# An antibody Fv against a FliN-like protein

The starting design is an antibody Fv that sits with loops from both chains against its target, a flagellar motor switch protein FliN-like C-terminal domain-containing protein from Sphingomonadales.

Target: MSANRIRVSGQLSLGSRGLTLRTEDALWIIESDEPVDRFVGDEVIVEGNVIGLDRLRADWIGSTGEHAQGA

Starting design: VH: EVQLVQSGAEVKKPGSSVKVSCKASGGTFSYSYISWVRQAPGQGLEWMGAIDLFYGTTNYAQKFQGRVTITADESTSTAYMELSSLRSEDTAVYYCARVFYKYDPGEYWGQGTLVTVSS VL: NFMLTQPHSVSESPGKTVTISCTRSSGKIKIFHVQWYQQRPGSAPTTVIYENTPRSSGVPDRFSGSIDSSSNSASLTISGLKTEDEADYYCQSPDWDPPAEIFGGGTKLTVL

Backbone model:
Amino acid sequence: MSANRIRVSGQLSLGSRGLTLRTEDALWIIESDEPVDRFVGDEVIVEGNVIGLDRLRADWIGSTGEHAQGA
Amino acid sequence: EVQLVQSGAEVKKPGSSVKVSCKASGGTFSYSYISWVRQAPGQGLEWMGAIDLFYGTTNYAQKFQGRVTITADESTSTAYMELSSLRSEDTAVYYCARVFYKYDPGEYWGQGTLVTVSS
Amino acid sequence: NFMLTQPHSVSESPGKTVTISCTRSSGKIKIFHVQWYQQRPGSAPTTVIYENTPRSSGVPDRFSGSIDSSSNSASLTISGLKTEDEADYYCQSPDWDPPAEIFGGGTKLTVL
């Protein structure tokens, strides 16, 4: 699958494989160049690009209910 | 059906090495995270390390760093764990466990491989 | 790294409810995944709970997992106990600096 921009929401946590986002039907590994510590443990919206089988490079992360548009 | 079949029991002398295999069937092998866990007689579970097959990364427990090597062969769908400089306290049952990426984790365990280290 | 502390053993009668605790010594348990494994005598472990609460496929709904942030602990609760539930139970949670997967010491459940 080629890289595409997507927006998904789910639970952000730390798992065995790193920073994870559990969505309704998938577990994503999240890569971000920006600090995201304040979101860990929360339900979030992630917008970014698919960069592997199960990895997203996030360029925007926000709490659910915010206006979650990526840059 | 997903299955993990491990190599048979081994008896080893102190100072030698052992290489345990874990042949996977079912699912796409390269979409796996495979952990190795051991259990000494009458003791609990102890993580040794893991390999992420898709990204090719390996992590080892600090206790085993320098003695353990985890590898995989995609052509045979087999993961390996090699433990060197064996001691009697390495006598244990060695398990592989497999988690698939992205979806509900079907976490699947091999049947275990008894390694006995004795003089 | 950290430790996960479990009671050494618990026991209860068939039909009753048991709760097995798993306390993390450092780092907030709620931000790390917790897994639970069942190991019957002579058998390999099997996964019961992953990522704190969801049950693995084929696990009866009388098994449940939970997190308590105030005590920094996870719990496995088994209701409607059956004799087949007699096993060793392990919790597991990761560390990330450096990466590791840490197991609790295990709890022997006896069903009387």

Numbering is sequential along each chain, and residues without a heavy-chain or light-chain label belong to the target. The light chain lies along the strand from S13 to G15 and reaches T20, R22 and V40. The heavy chain covers L53 to R55 and A26 to W28, and both chains meet the loop carrying S16 and R17.

Every structure and ranking here comes from computation, and none from experiment. Each mutant is compared with its parent, the best design up to that point.

## The heavy chain near R17 and R55

Heavy-chain F100G, in CDR-H3, ranks higher and becomes the parent. The phenylalanine has no steady target contact, and glycine only grazes R17. Elsewhere, heavy-chain Y31 gains contact with G52 and a hydrogen bond to the L53 backbone, while heavy-chain F54 moves from L53 to R55. Heavy-chain D52 loses its salt bridge to R17, and heavy-chain Y55 its hydrogen bond to D54. Removing a bulky ring may let the neighbouring loops settle more favorably.

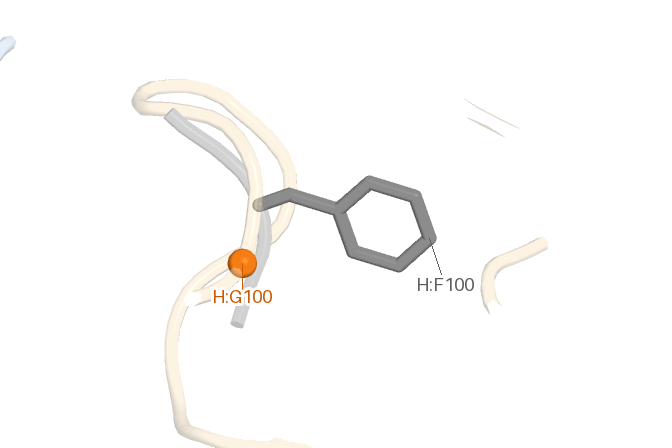
Heavy-chain F100G, with the old side chain gray and the new one orange; target residues, blue in the close-ups, are too distant to be drawn here. Here and below, any dashes link polar atoms that lie close in one sampled model; a bond that most other predictions lack is treated as absent in the text.

Heavy-chain F54E, in CDR-H2, ranks lower. Glutamate keeps the ring's contact with R55 and adds salt bridges to R17 and R55, but it also approaches the negative D54. Heavy-chain Y31 loses its G52 contact and its hydrogen bond to L53. These costs apparently outweigh the new ion pairs.

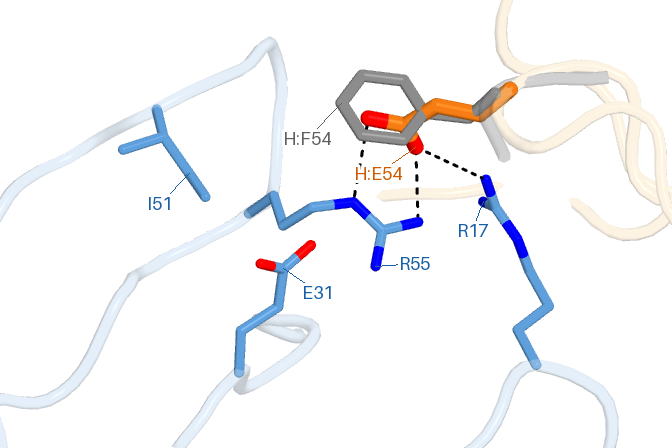
Heavy-chain F54E with target R17, E31, I51 and R55.

## Beside R22 and L53

Light-chain P54D, in CDR-L2, ranks worse than the parent. Proline rests against R22, and aspartate forms a salt bridge with it, but light-chain K30 loses its contact with G41 and its salt bridge to D42. Proline restricts the backbone, which may matter more here than an added charge.

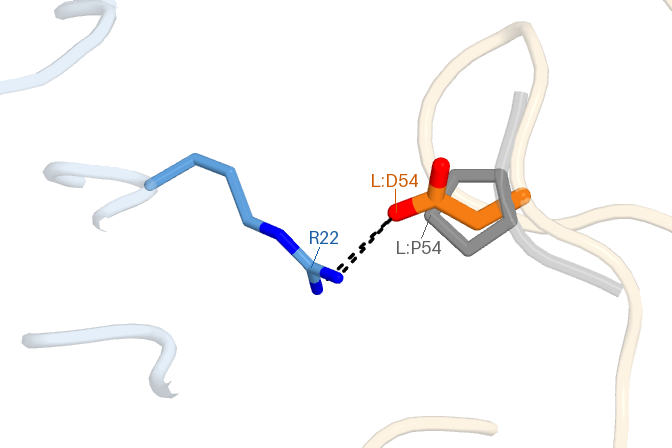
Light-chain P54D with target R22.

With heavy-chain Y31K, in CDR-H1, the design ranks lower. Tyrosine lies against G52 and L53 and hydrogen-bonds to the L53 backbone, whereas lysine merely brushes R55. A flexible, charged side chain seems a poor substitute for a broad ring on this patch.

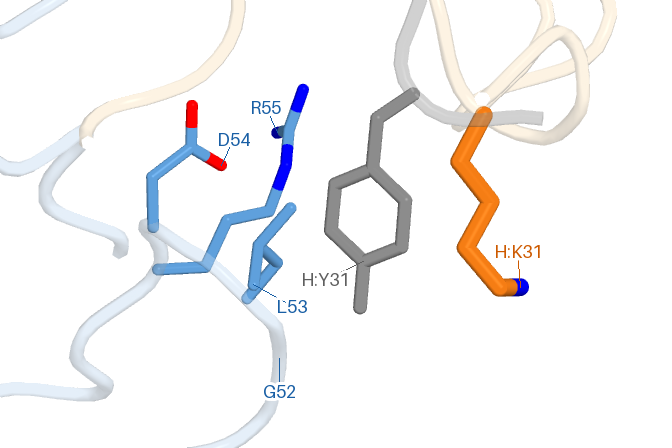
Heavy-chain Y31K with target G52, L53, D54 and R55.

## Heavy-chain loops from R17 to the L53 patch

Heavy-chain V99L, in CDR-H3, ranks better and is carried forward. Both side chains contact R17. With leucine, the backbone of heavy-chain G100 gains a hydrogen bond to R17, although light-chain K30 loses its salt bridge to D42. The longer side chain may help position the loop against the arginine.

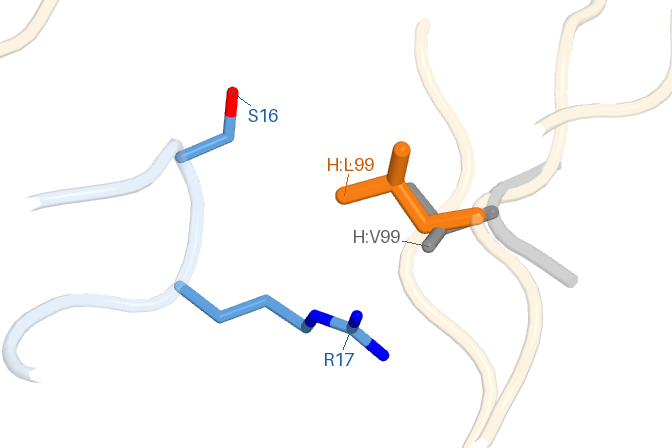
Heavy-chain V99L with target S16 and R17.

The CDR-H2 mutant heavy-chain D52W ranks far lower. Aspartate only skims R17, while tryptophan presses against R17 and I29. The light chain gains polar contacts with S13 and R17, and heavy-chain Y31 loses G52. These contacts do not explain so large a drop, though the indole may be too bulky for the site.

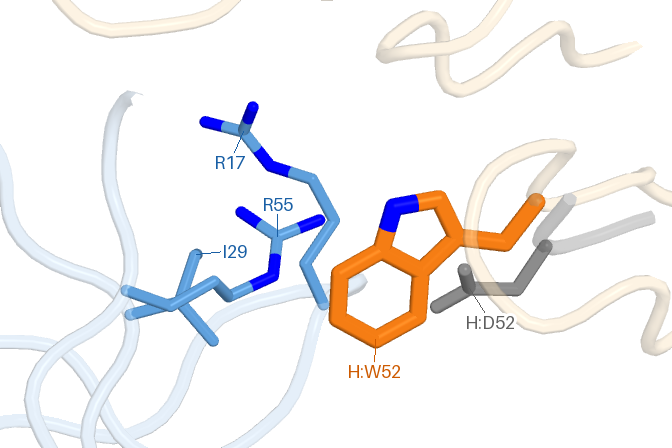
Heavy-chain D52W with target R17, I29 and R55.

Heavy-chain T28S, in CDR-H1, leaves the ranking about the same, so the parent stays. Threonine touches L53, while serine has no lasting target contact, and heavy-chain K102 also loses W28. Both contacts appear dispensable.

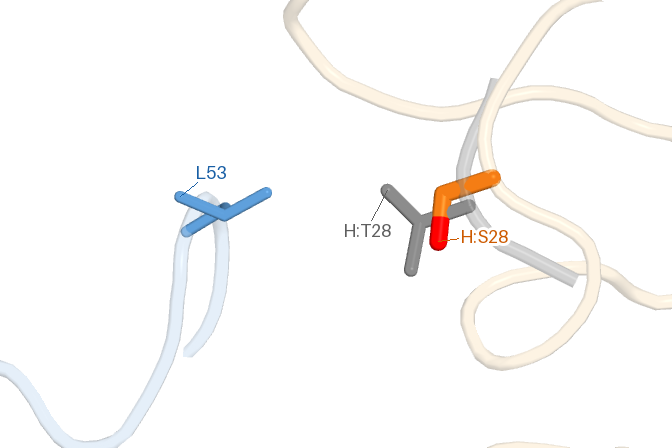
Heavy-chain T28S with target L53.

Heavy-chain F54R ranks far worse. Arginine still lies against R55 but puts positive charge close to both R17 and R55. Heavy-chain Y31 again loses G52 and its hydrogen bond to L53, and salt bridges regained elsewhere do not compensate. Both charges tried here meet a like charge, which suggests that a neutral ring suits this mixed surface better.

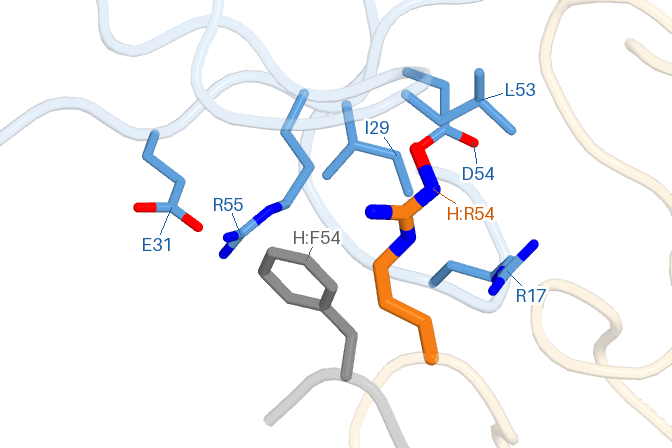
Heavy-chain F54R with target R17, I29, E31, L53, D54 and R55.

## The L14 strand and the CDR-H3 contacts

Light-chain H33E, in CDR-L1, ranks about level with the parent and is not kept. Glutamate reproduces histidine's backbone hydrogen bond with L14, its hydrogen bond to T20, and its contacts with L14, G15 and T20. The position evidently does not need a ring.

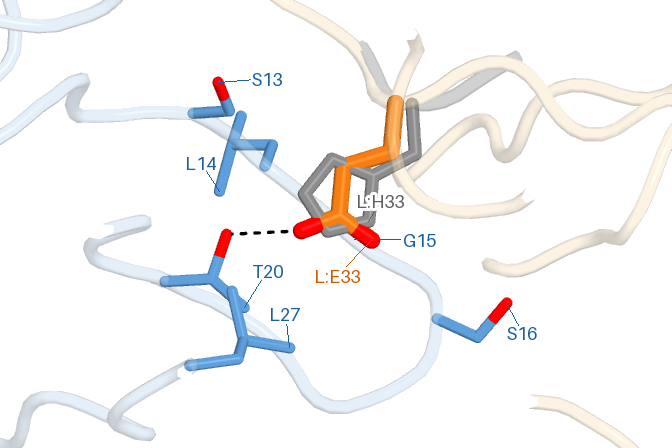
Light-chain H33E with target S13 to S16, T20 and L27.

Heavy-chain Y101G, in CDR-H3, makes little difference to the rank, and tyrosine stays. The ring has only a glancing contact with D54 in this parent, and glycine has similarly faint ones with R17 and D54. Heavy-chain K102 trades contacts with A26 and W28 for a backbone hydrogen bond to D54, and heavy-chain Y103 reaches L53. The loop seems able to compensate.

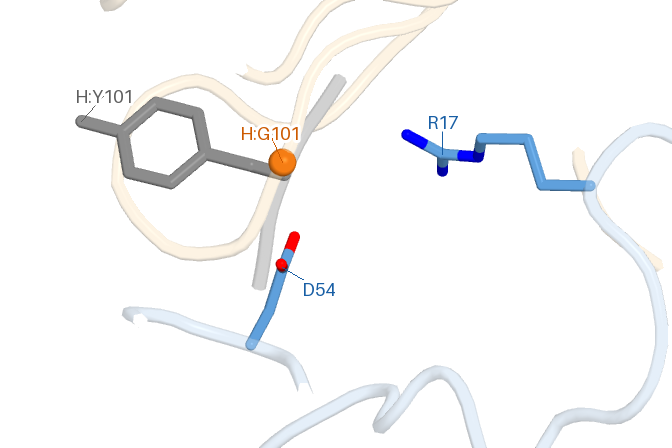
Heavy-chain Y101G with target R17 and D54.

Light-chain I31R, in CDR-L1, ranks higher and becomes the parent. Arginine gives up isoleucine's packing against L14 but keeps the backbone hydrogen bond to it and the contact with V40. It also adds a salt bridge to D37, on a target helix, while light-chain W96 picks up contact with L14. The gain plausibly comes from reaching an acidic residue without disturbing the backbone pairing.

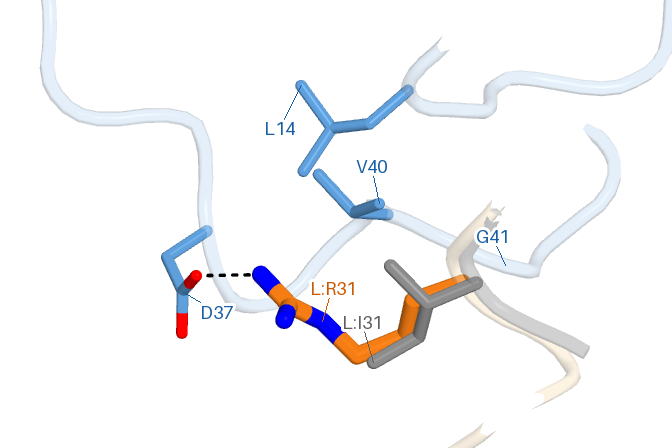
Light-chain I31R with target L14, D37, V40 and G41.

With heavy-chain Y101V, the rank is essentially unchanged and the parent is retained. Tyrosine now contacts L53, and valine contacts both L53 and D54. Like the glycine mutant, this suggests that the aromatic ring contributes little.

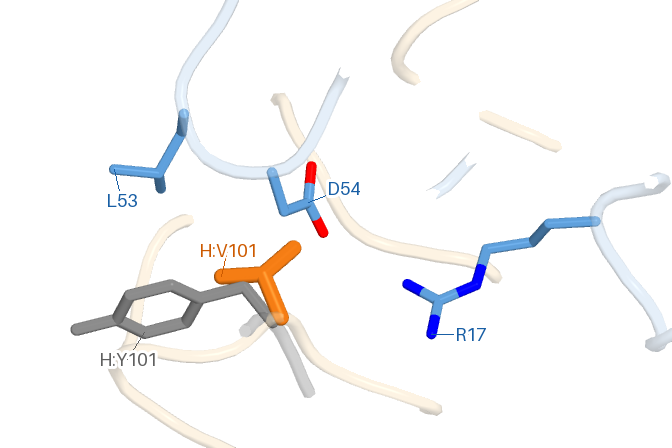
Heavy-chain Y101V with target R17, L53 and D54.

## Around R22, T20 and the S16 loop

Light-chain E51W, in CDR-L2, ranks lower. Glutamate forms a salt bridge with R22 and touches L27. Tryptophan lies against both but cannot pair charges with the arginine. The lost charge, the added bulk or both may be responsible.

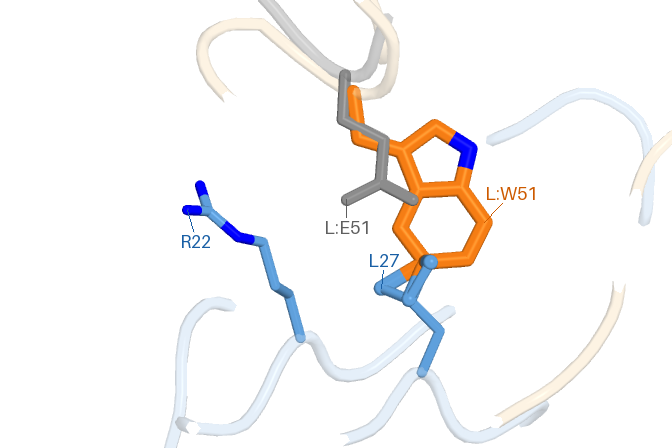
Light-chain E51W with target R22 and L27.

Light-chain W96S, in CDR-L3, ranks much like the parent and is not adopted. Tryptophan spreads over L14, S16, R17 and G18 and hydrogen-bonds to the G15 backbone, while serine makes no steady contact. A new salt bridge from light-chain E51 to R17 may offset some of the loss, but the contacts do not fully explain the tolerance.

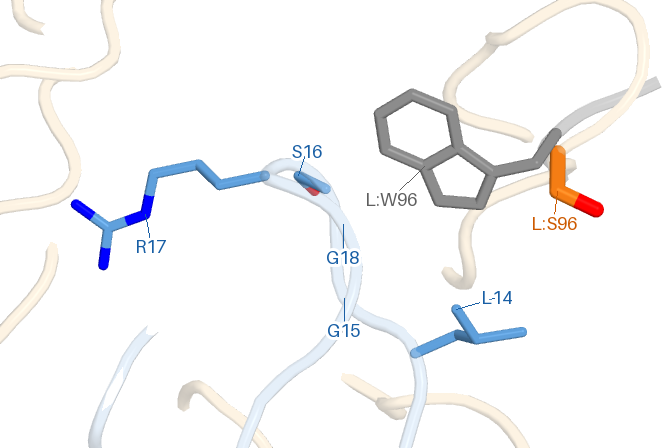
Light-chain W96S with target L14 to G18.

Heavy-chain Y33F, in CDR-H1, ranks about the same, and the parent stands. Either ring rests against S16 and R17, and no other contact changes, so the hydroxyl appears unnecessary.

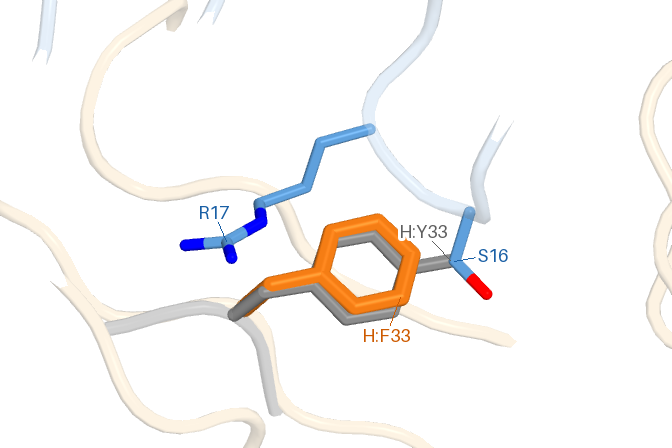
Heavy-chain Y33F with target S16 and R17.

Light-chain H33T roughly ties with the parent and is set aside. Threonine keeps the L14 backbone hydrogen bond and the G15 contact but loses T20, L27 and the packing against L14. Light-chain E51 now hydrogen-bonds to T20 and gives up its R22 salt bridge, so that bridge is not always needed. All three residues tried at this CDR-L1 position preserve the backbone pairing, which may explain their similar ranks.

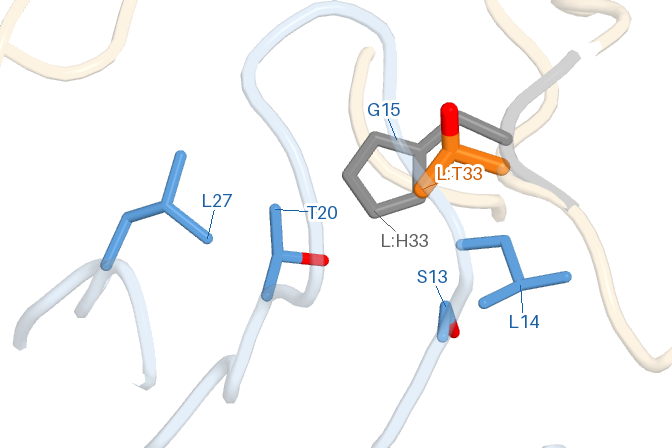
Light-chain H33T with target S13, L14, G15, T20 and L27.

Heavy-chain L99Y leaves the design at about the same rank, and leucine stays. In this parent leucine only brushes S16 and R17, whereas tyrosine contacts both and hydrogen-bonds to S16. Heavy-chain Y31 meanwhile loses D54. The position accepts a larger side chain without clear benefit beyond leucine.

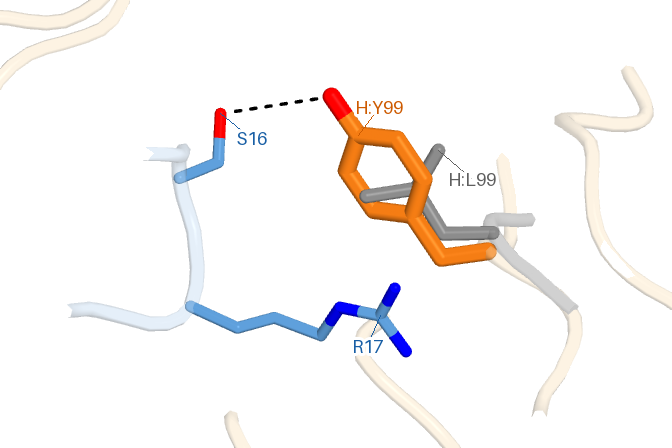
Heavy-chain L99Y with target S16 and R17.

## The whole interface

The best design carries heavy-chain V99L + heavy-chain F100G + light-chain I31R. It ranks far higher than the start, and its predicted interface is moderately confident.

Final design: VH: EVQLVQSGAEVKKPGSSVKVSCKASGGTFSYSYISWVRQAPGQGLEWMGAIDLFYGTTNYAQKFQGRVTITADESTSTAYMELSSLRSEDTAVYYCARLGYKYDPGEYWGQGTLVTVSS VL: NFMLTQPHSVSESPGKTVTISCTRSSGKIKRFHVQWYQQRPGSAPTTVIYENTPRSSGVPDRFSGSIDSSSNSASLTISGLKTEDEADYYCQSPDWDPPAEIFGGGTKLTVL

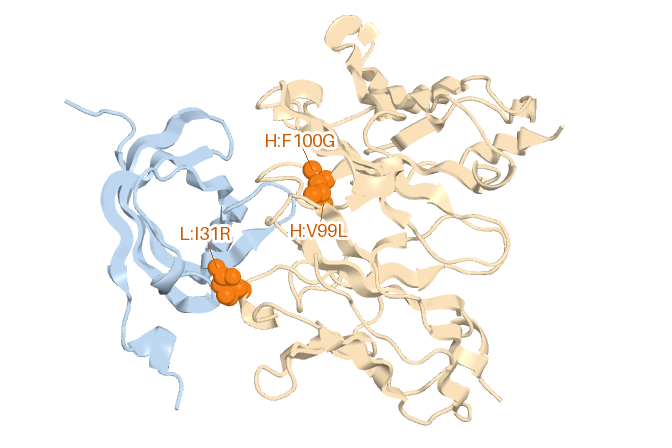
The final complex, with the target pale blue, the binder pale orange and the side chains that differ from the start as orange spheres.

On the light chain, the predictions favor keeping the backbone pairing of positions 31 and 33 with target L14. They prefer arginine at light-chain 31 to reach D37, with glutamate at light-chain 51 and proline at light-chain 54 near R22.

On the heavy chain, they favor tyrosine at 31 against target G52 and L53, and a neutral ring at 54 against target R55. Beside R17, they prefer glycine at heavy-chain 100, leucine or tyrosine at heavy-chain 99, and the small aspartate at heavy-chain 52. Heavy-chain 28, 33 and 101 and light-chain 33 and 96 tolerate the mutations tried.

The predictions argue against either charge at heavy-chain 54, lysine at heavy-chain 31, aspartate at light-chain 54, and tryptophan at heavy-chain 52 or light-chain 51. An added salt bridge or a broader contact does not by itself raise the rank, so each has to be weighed against nearby charges and the contacts it displaces.